Side-chain recognition between a nanobody and a bacterial cupin

The target is a bacterial cupin type-2 domain-containing protein: MTHEQNSSRFAGETTAAMNTAELEKQLHNEGFRHTYVWEDGPDRRYSDHTHPVETGHIILEGEMTLTMGGRSTTYRAGERCDGPAGAVHAACMGSAGCRYLIGEK

The starting binder is a nanobody (VHH): EVQLVESGGGVVQPGRSLRLSCAASGFTFSDYMMHWVRQAPGKGLEWIGNIWFSGRTNYNPSLKSLVTISRDDSTNTLYLQMNSLRAEDTAIYYCARNEPYMEGRETLDYWGKGTLVTVSS

Computed backbone of the complex, before any changes:
């Protein structure tokens, strides 16, 4: 259920159109052992938290705003943001939600 | 208050099809991923599948050819279509709401009371 259930493998999609399998391969080549696709609904917010391992996020659709160290940056389709293990951050998804590929080291 | 109410269960003959409904209230249904889960008599819970707020679906591979999950955000209703029912599909069927608590991590925080499907000749 939690393994590959979040993966999407639709070739030929538009501006998030890099083949998700190609992006997963890229993350695996960088040492991310576990990759999966996630979606959050409109305006979903996560208050300050940490992840136990380094994470990578490649935005497929919508927007994610990451706040770390008092700085906020918004990422859109095709952009990537990574989080060091243990780094405190908050996240907020855009008004159309956010679909993104997660890699965990 | 968040409520999920399943309906459409009952006794059906093997080989028939059945559509279950889950009526949602007390939250913005269109913002949430939803799940269907079932429990056969004397067995543990078996995940059937989910549907994202976007309408994208994932299914338990063992059930993928037999079920279809859909949603109607205008009526706050989640559906489970089941085809070619067999006696082994006898179970209580539950809908459940996904509640994420950080990127990629979730819990199923609200469940309906379930609707019983009995497949019997």
């Amino acid at each position: 259920m939690t393994h590959e259930q979040n993966s999407s493998r639709f070739a030929g999609e538009t501006t998030a159109a890099m083949n998700t399998a190609e992006l997963e391969k890229q993350l695996h080549n960088e040492g991310f052992r576990h990759t999966y696709v996630w979606e959050d609904g409109p305006d979903r917010r996560y208050s300050d938290h940490t992840h136990p391992v380094e994470t990578g996020h490649i935005i497929l659709e919508g927007e994610m705003t990451l706040t770390m160290g008092g700085r906020s940056t918004t990422y859109r389709a095709g952009e990537r943001c990574d989080g060091p293990a243990g780094a405190v951050h908050a996240a907020c998804m855009g008004s159309a939600g956010c679909r993104y590929l997660i890699g965990e080291k | 208050e968040v409520q999920l109410v399943e309906s459409g269960g009952g006794v059906v003959q093997p080989g028939r099809s059945l559509r279950l409904s889950c009526a949602a209230s007390g939250f913005t249904f269109s913002d949430y991923m939803m799940h269907w889960v079932r429990q056969a008599p004397g067995k543990g819970l078996e995940w059937i599948g989910n549907i994202w707020f976007s309408g994208r679906t994932n299914y338990n591979p063992s059930l993928k050819s037999l079920v279809t999950i859909s949603r109607d955000d205008s009526t706050n209703t989640l559906y489970l279509q089941m085809n070619s029912l067999r006696a082994e599909d006898t179970a209580i069927y539950y809908c459940a709401r996904n509640e994420p608590y950080m990127e990629g991590r979730e819990t199923l925080d609200y469940w309906g009371k379930g609707t019983l499907v009995t497949v019997s000749s």

Residues are numbered sequentially along each chain, not by an antibody convention. All structures and binding outcomes described here come from computation, and none has been measured.

The site consists mostly of target β-strands and the loops beside them. The binder's second complementarity-determining region (CDR2) covers the target stretch from Trp38 to Pro42 and pairs with the acidic Glu39 and Glu61. Its CDR3 meets target Tyr36, Arg44, Tyr46, His49, His51, Tyr100 and Glu104, a surface rich in rings that can both pack and form hydrogen bonds. Side chains from all three CDRs converge on target Trp38. Each mutant is made from, and compared with, the working design, meaning the best sequence up to that point.

1. The first mutant combines Asn98 to Gln with Glu106 to Gly, both in the binder's CDR3. Asn98 only grazes target Trp38, whereas Glu106 rests against it. The mutant is predicted to bind far worse, and no reliable bound arrangement emerges for it. One mutation lengthens an amide side chain and the other removes a side chain altogether, but this comparison alone cannot separate their effects. The starting sequence remains the working design.

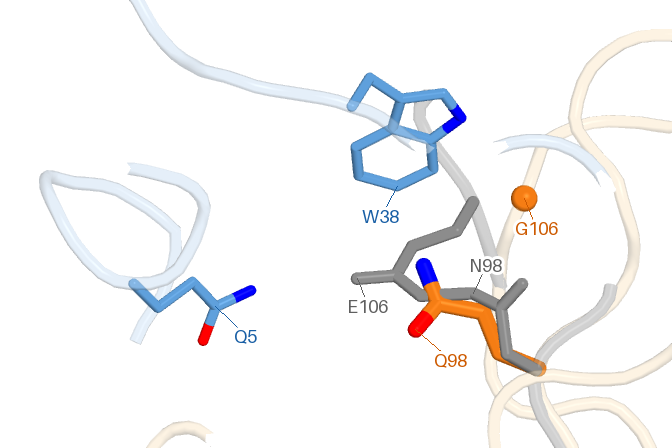
Asn98 to Gln and Glu106 to Gly, laid onto the earlier design's pose, with old side chains in gray, new ones in orange, and target Gln5 and Trp38 in blue. The close-ups each come from a single predicted structure, whose polar contacts are dashed; the text follows the consensus of the predictions, so the two can differ.

2. Trp52 to Arg in CDR2 is paired with Glu106 to Met. Binder Trp52 lies against target Trp38 and Glu39, and Glu106 also contacts Trp38. By the score this mutant is greatly inferior, and it is set aside. Its position on the target is uncertain. Arginine might seem a natural partner for Glu39, but it lacks the broad aromatic face of tryptophan. Lost packing is therefore a plausible cause, although the methionine may contribute.

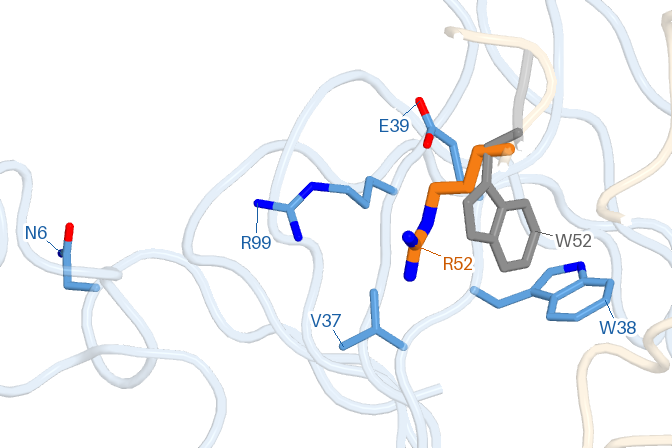
Trp52 to Arg, shown with target Val37, Trp38, Glu39 and Arg99.

3. Glu106 to Gly is now made alone, removing the acidic side chain that lies on target Trp38. The mutation is expected to enhance affinity greatly, and it enters the working design. Gly106 hardly reaches Trp38, but its neighbors gain contacts: the backbone of binder Gly104 forms hydrogen bonds to target Tyr36 and Tyr100, and binder Glu103 meets target Ala91. In exchange, binder Asp31 leaves target Pro42, and binder Arg105 loses its hydrogen bond to Tyr36. A small, flexible residue probably lets CDR3 settle more closely into the site. Since mutant 1 differs from this one only by Gln98, that mutation accounts for the gap between them.

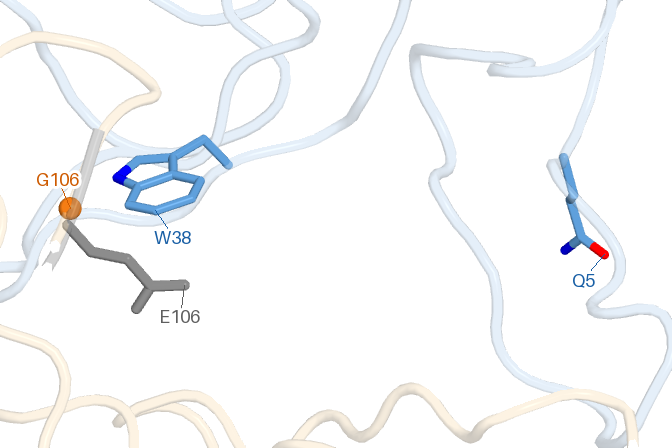
Glu106 to Gly, beside target Gln5 and Trp38.

4. This mutant carries Tyr101 to Pro and Glu103 to Phe in CDR3. Binder Tyr101 just brushes target Tyr46. Binder Glu103 nestles among target Tyr46, His51, Ala91 and Tyr100, with hydrogen bonds to His49, His51 and His89. The pair is expected to reduce affinity sharply and is not kept. The binder shifts, placing Pro101 against target Tyr36, Trp38 and Ile102, and Phe103 against Tyr46 and His49. Binder Asp31 replaces Glu99 as the salt-bridge partner of target Arg44, and binder Arg56 loses its bridge to target Glu61. The new packing apparently cannot repay the lost polar contacts, though either mutation could drive the shift.

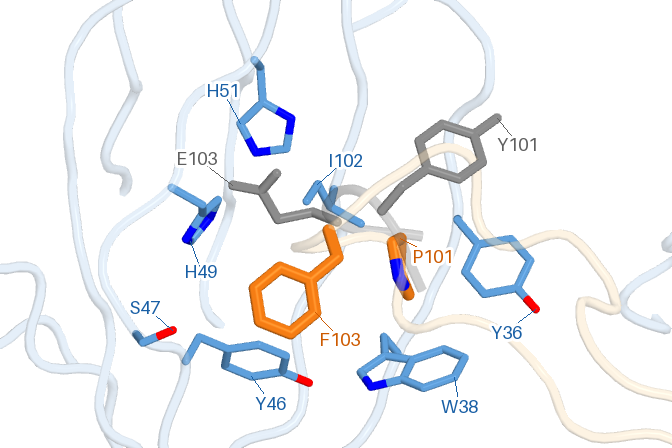
Tyr101 to Pro and Glu103 to Phe, with the old binder laid onto the new pose, among target Tyr36, Trp38, Tyr46, His49, His51 and Ile102.

5. Gly104 to Val adds a branched side chain where the binder's backbone is hydrogen-bonded to target Tyr36 and Tyr100. Predicted binding is much worse, so glycine stays. The mutant cannot be placed on the target with confidence. Glycine permits close approach and backbone angles that valine disfavors, and the loop probably needs one or both to reach the tyrosines.

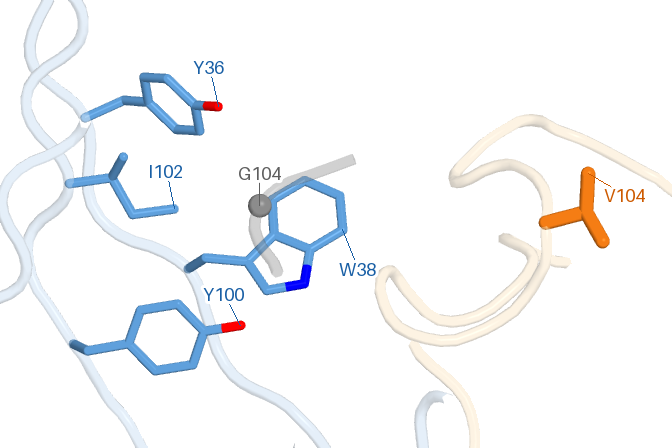
Gly104 to Val, laid onto the earlier design's pose, with target Tyr36, Trp38, Tyr100 and Ile102.

6. Trp52 to Gln replaces the binder's indole, which covers target Trp38 and Glu39, with a smaller polar group. The result is far inferior by the score and is not carried forward. Gln52 still touches both residues and forms hydrogen bonds to the backbone of target Val37 and Glu39, while the backbones of binder Phe53 and Ser54 also bond to Glu39. However, binder Arg56 loses its salt bridges to target Glu39 and Glu61, and binder Glu103 parts from target Tyr46. The added hydrogen bonds, which must compete with water, seem a poor trade for aromatic surface and charge pairing.

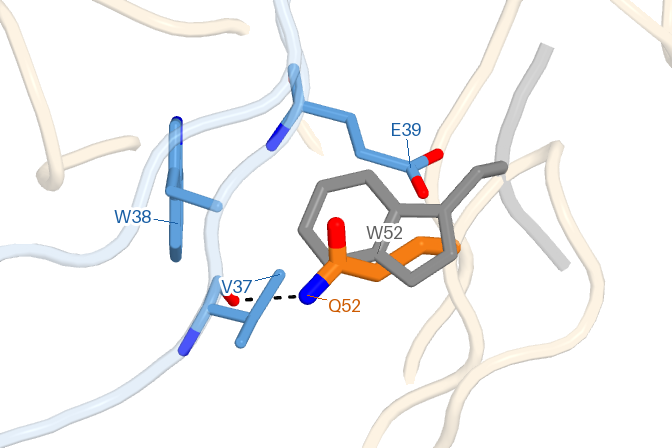
Trp52 to Gln, with target Val37, Trp38 and Glu39.

7. Tyr101 to Pro is next combined with Met102 to Leu. In the working design, Tyr101 makes marginal contact with target Tyr46, and Met102 lies along target His49 and His51. This mutant is predicted to bind far worse, and both mutations are dropped. There is no dependable complex to interpret. Proline may constrain CDR3 unfavorably, or branched leucine may fit the histidines less well than flexible methionine.

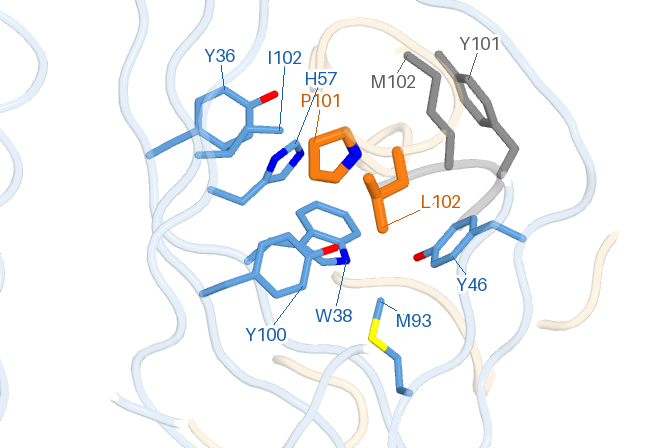
Tyr101 to Pro and Met102 to Leu, with target residues including Tyr36, Trp38, Tyr46 and Tyr100.

8. Met33 to Ile in CDR1 accompanies Arg105 to Ser in CDR3. Binder Met33 contacts target Trp38, and binder Arg105 forms a salt bridge with target Glu104. A large reduction in affinity is expected, leaving the working design unchanged. The bound geometry is unresolved. Serine cannot preserve the charge pair and isoleucine brings bulk close to the backbone, so either could be responsible.

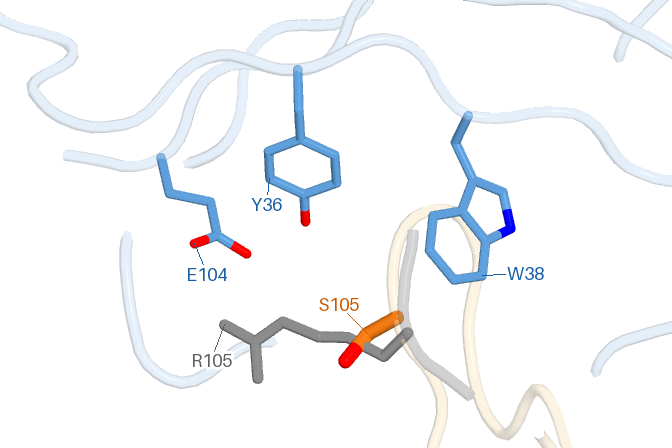
Arg105 to Ser, with target Tyr36, Trp38 and Glu104.

9. Met33 to Ser is made together with Asn58 to Glu in CDR2. Binder Met33 leans on target Trp38, while Asn58 has no persistent partner on the target. The mutant is superior by the score, and both mutations join Gly106 in the working design. Ser33 makes no lasting target contact, and Glu58 only skims target Val37, so direct contacts do not explain the gain. Less crowding around Trp38 is one possibility, but neither mutation can be credited alone.

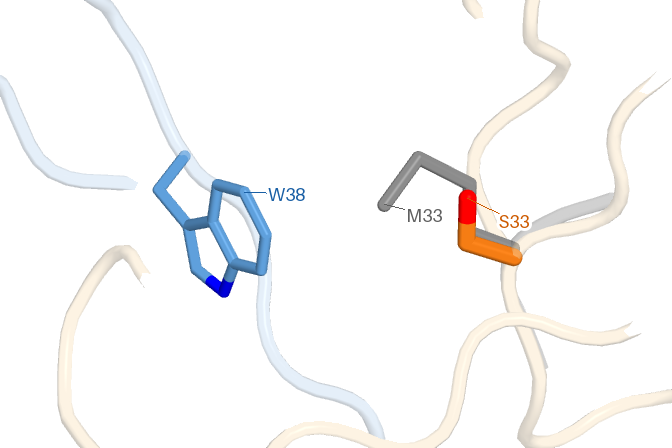
Met33 to Ser, with target Trp38.

10. Trp52 to Gln is repeated on this new background, where binder Trp52 still sits against target Trp38 and Glu39. Once again the mutant is predicted to bind much worse, and tryptophan is retained. This time no convincing placement is found. The same outcome on both backgrounds supports the inference that this patch favors a large aromatic partner.

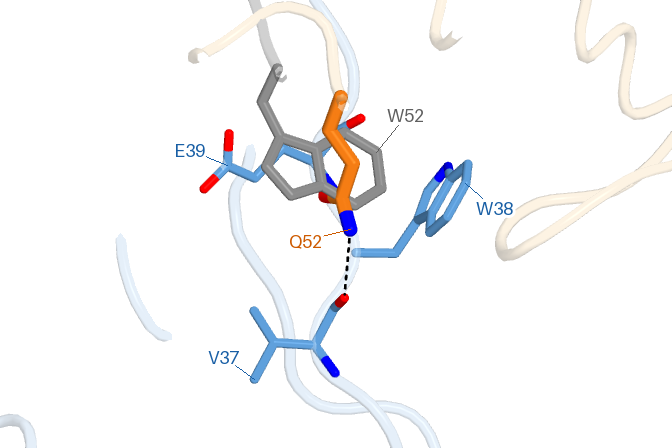
Trp52 to Gln, shown alongside target Val37, Trp38 and Glu39.

11. Arg105 to Val and Gly106 to Trp alter adjacent CDR3 positions. The arginine pairs with target Glu104, and the glycine scarcely touches target Trp38. Together they are expected to reduce affinity greatly, and neither is adopted. Trp106 does lie against Trp38, but Val105 finds no steady partner. Binder Glu103 also loses contact with target Ala91, and binder Gly104 loses its hydrogen bond to target Tyr100. Both contacts appear with Gly106 in mutant 3, which suggests that bulk here unseats the loop, although the missing salt bridge may matter too.

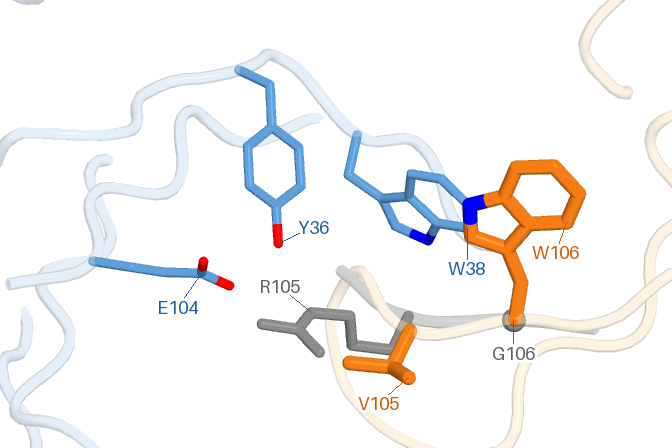
Arg105 to Val and Gly106 to Trp, with target Tyr36, Trp38 and Glu104.

12. Tyr101 to Val changes a binder residue that has only glancing contact with target Tyr46. The mutant is inferior by the score, so tyrosine remains. Val101 touches Tyr46 just as lightly, and binder Tyr32 gains a hydrogen bond to target Arg44. These contacts do not account for the decline; the tyrosine may instead help CDR3 hold its shape.

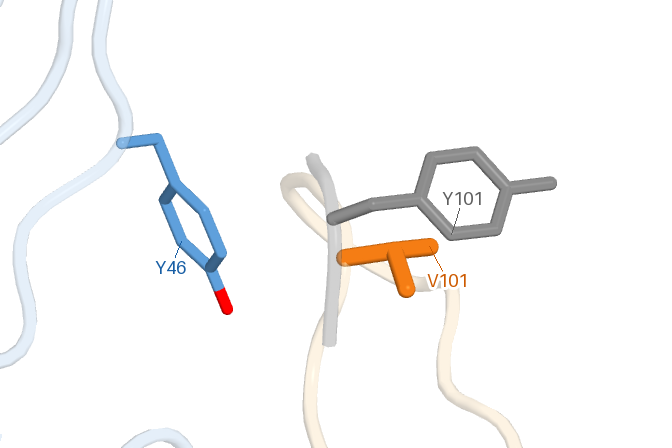
Tyr101 to Val, beside target Tyr46.

13. Ser54 to Asn in CDR2 is combined with Glu103 to Phe. Binder Ser54 is hydrogen-bonded to target Glu39, while binder Glu103 bonds to target His49, His51 and His89 and fits against the neighboring side chains. Binding is predicted to be far worse, and the pair is discarded. No well-defined complex results. Phenylalanine cannot reproduce the hydrogen bonds to the histidines, which is a likely cause, but the effect of Asn54 is not isolated.

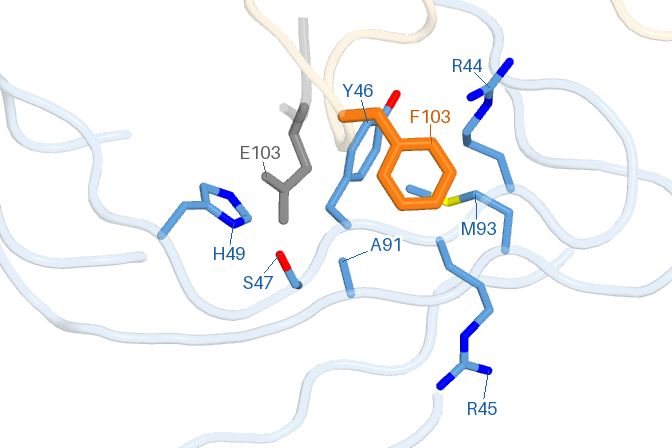
Glu103 to Phe, laid onto the earlier design's pose, near target Arg44, Tyr46, His49, Ala91 and Met93.

14. Glu103 to Phe is made by itself, replacing the binder carboxylate held among the target histidines, Tyr46, Ala91 and Tyr100. This mutation alone is expected to reduce affinity severely, and glutamate is kept. The binder moves, leaving Phe103 against only Tyr46. Binder Tyr101 gains contact with target Tyr36, Trp38 and His51, but binder Glu99, Met102 and Gly104 lose their respective links to target Arg44, His51 and Tyr36. Glu103 thus appears to anchor the whole loop, and its replacement could be enough to explain mutants 4 and 13.

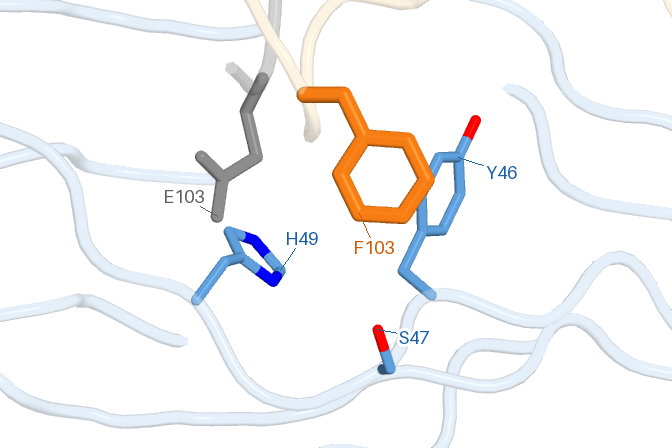
Glu103 to Phe, with the old binder laid onto the new pose, beside target Tyr46, Ser47 and His49.

15. Ser54 to Arg and Arg56 to Tyr move a positive charge along CDR2. Binder Ser54 has a hydrogen bond to target Glu39, and binder Arg56 forms salt bridges with Glu39 and Glu61 while lying against the like-charged target Arg99. The mutant is predicted to bind worse and is not retained. Arg54 takes over the salt bridges and bonds to the backbone of target Ala96, and the binder backbone at positions 53 and 54 bonds to Glu39. Tyr56 forms a hydrogen bond to Glu61 and rests on Arg99. These favorable-looking contacts leave the outcome unexplained, though ordering and desolvating the new arginine may carry a cost.

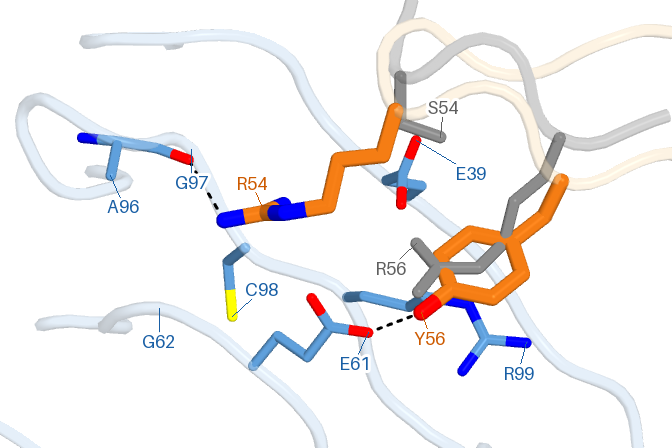
Ser54 to Arg and Arg56 to Tyr, with target Glu39, Glu61, Ala96 and Arg99.

16. Met102 to Val shortens the binder side chain that spans target His49 and His51. By the score the mutant is far inferior, and methionine stays. Val102 contacts target Tyr46 and His49 but no longer His51, and binder Glu103 also loses its packing against His51. The length and flexibility of methionine probably help this part of CDR3 fit the histidine-bearing loop.

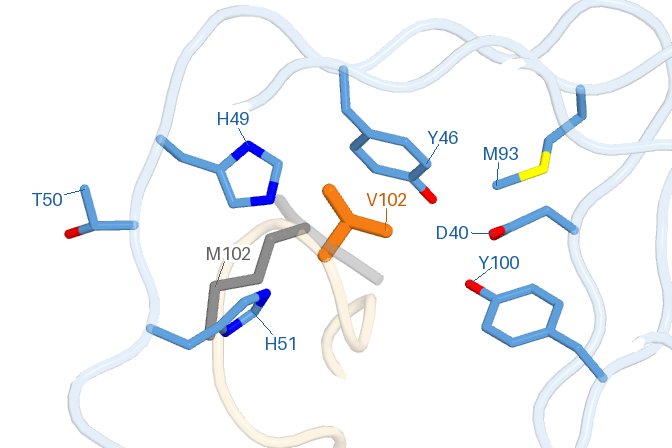
Met102 to Val, with target residues including Tyr46, His49, Thr50 and His51.

The best design of the series is mutant 9, which carries Met33 to Ser, Asn58 to Glu and Glu106 to Gly. It is predicted to bind far better than the starting nanobody, and its interface is modelled with confidence.

Its sequence is: EVQLVESGGGVVQPGRSLRLSCAASGFTFSDYSMHWVRQAPGKGLEWIGNIWFSGRTEYNPSLKSLVTISRDDSTNTLYLQMNSLRAEDTAIYYCARNEPYMEGRGTLDYWGKGTLVTVSS

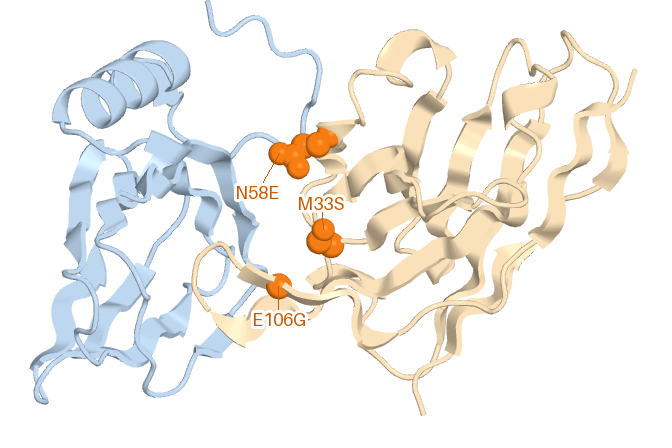
The whole final complex, with the target in pale blue, the binder in pale orange and the side chains that differ from the start as orange spheres.

Against this target, the predictions favor a closely seated CDR3. Binder position 103 calls for glutamate to engage target His49, His51 and His89, with a long, flexible methionine beside it at 102. Glycine is favored at 104, where the backbone meets target Tyr36 and Tyr100, and at 106, where it appears to leave room next to target Trp38. Binder Asn98 and Tyr101 are preferred to the alternatives tried despite their slight contact with the target. Binder Glu99 and Arg105 supply complementary charges to target Arg44 and Glu104, although neither is varied alone.

In CDR2, the predictions favor tryptophan at 52 over target Trp38 and Glu39, with the unvaried Phe53 covering the adjoining stretch. Ser54 and Arg56 are the preferred pair facing the target's acidic Glu39 and Glu61, and Glu58 is favored jointly with Ser33 in CDR1. The changes to avoid are phenylalanine at 103, valine at 102 or 104, glutamine at 52 or 98, and probably any bulky side chain at 106. New contacts do not improve predicted binding in this series when they come at the expense of the histidine network or the aromatic packing at position 52.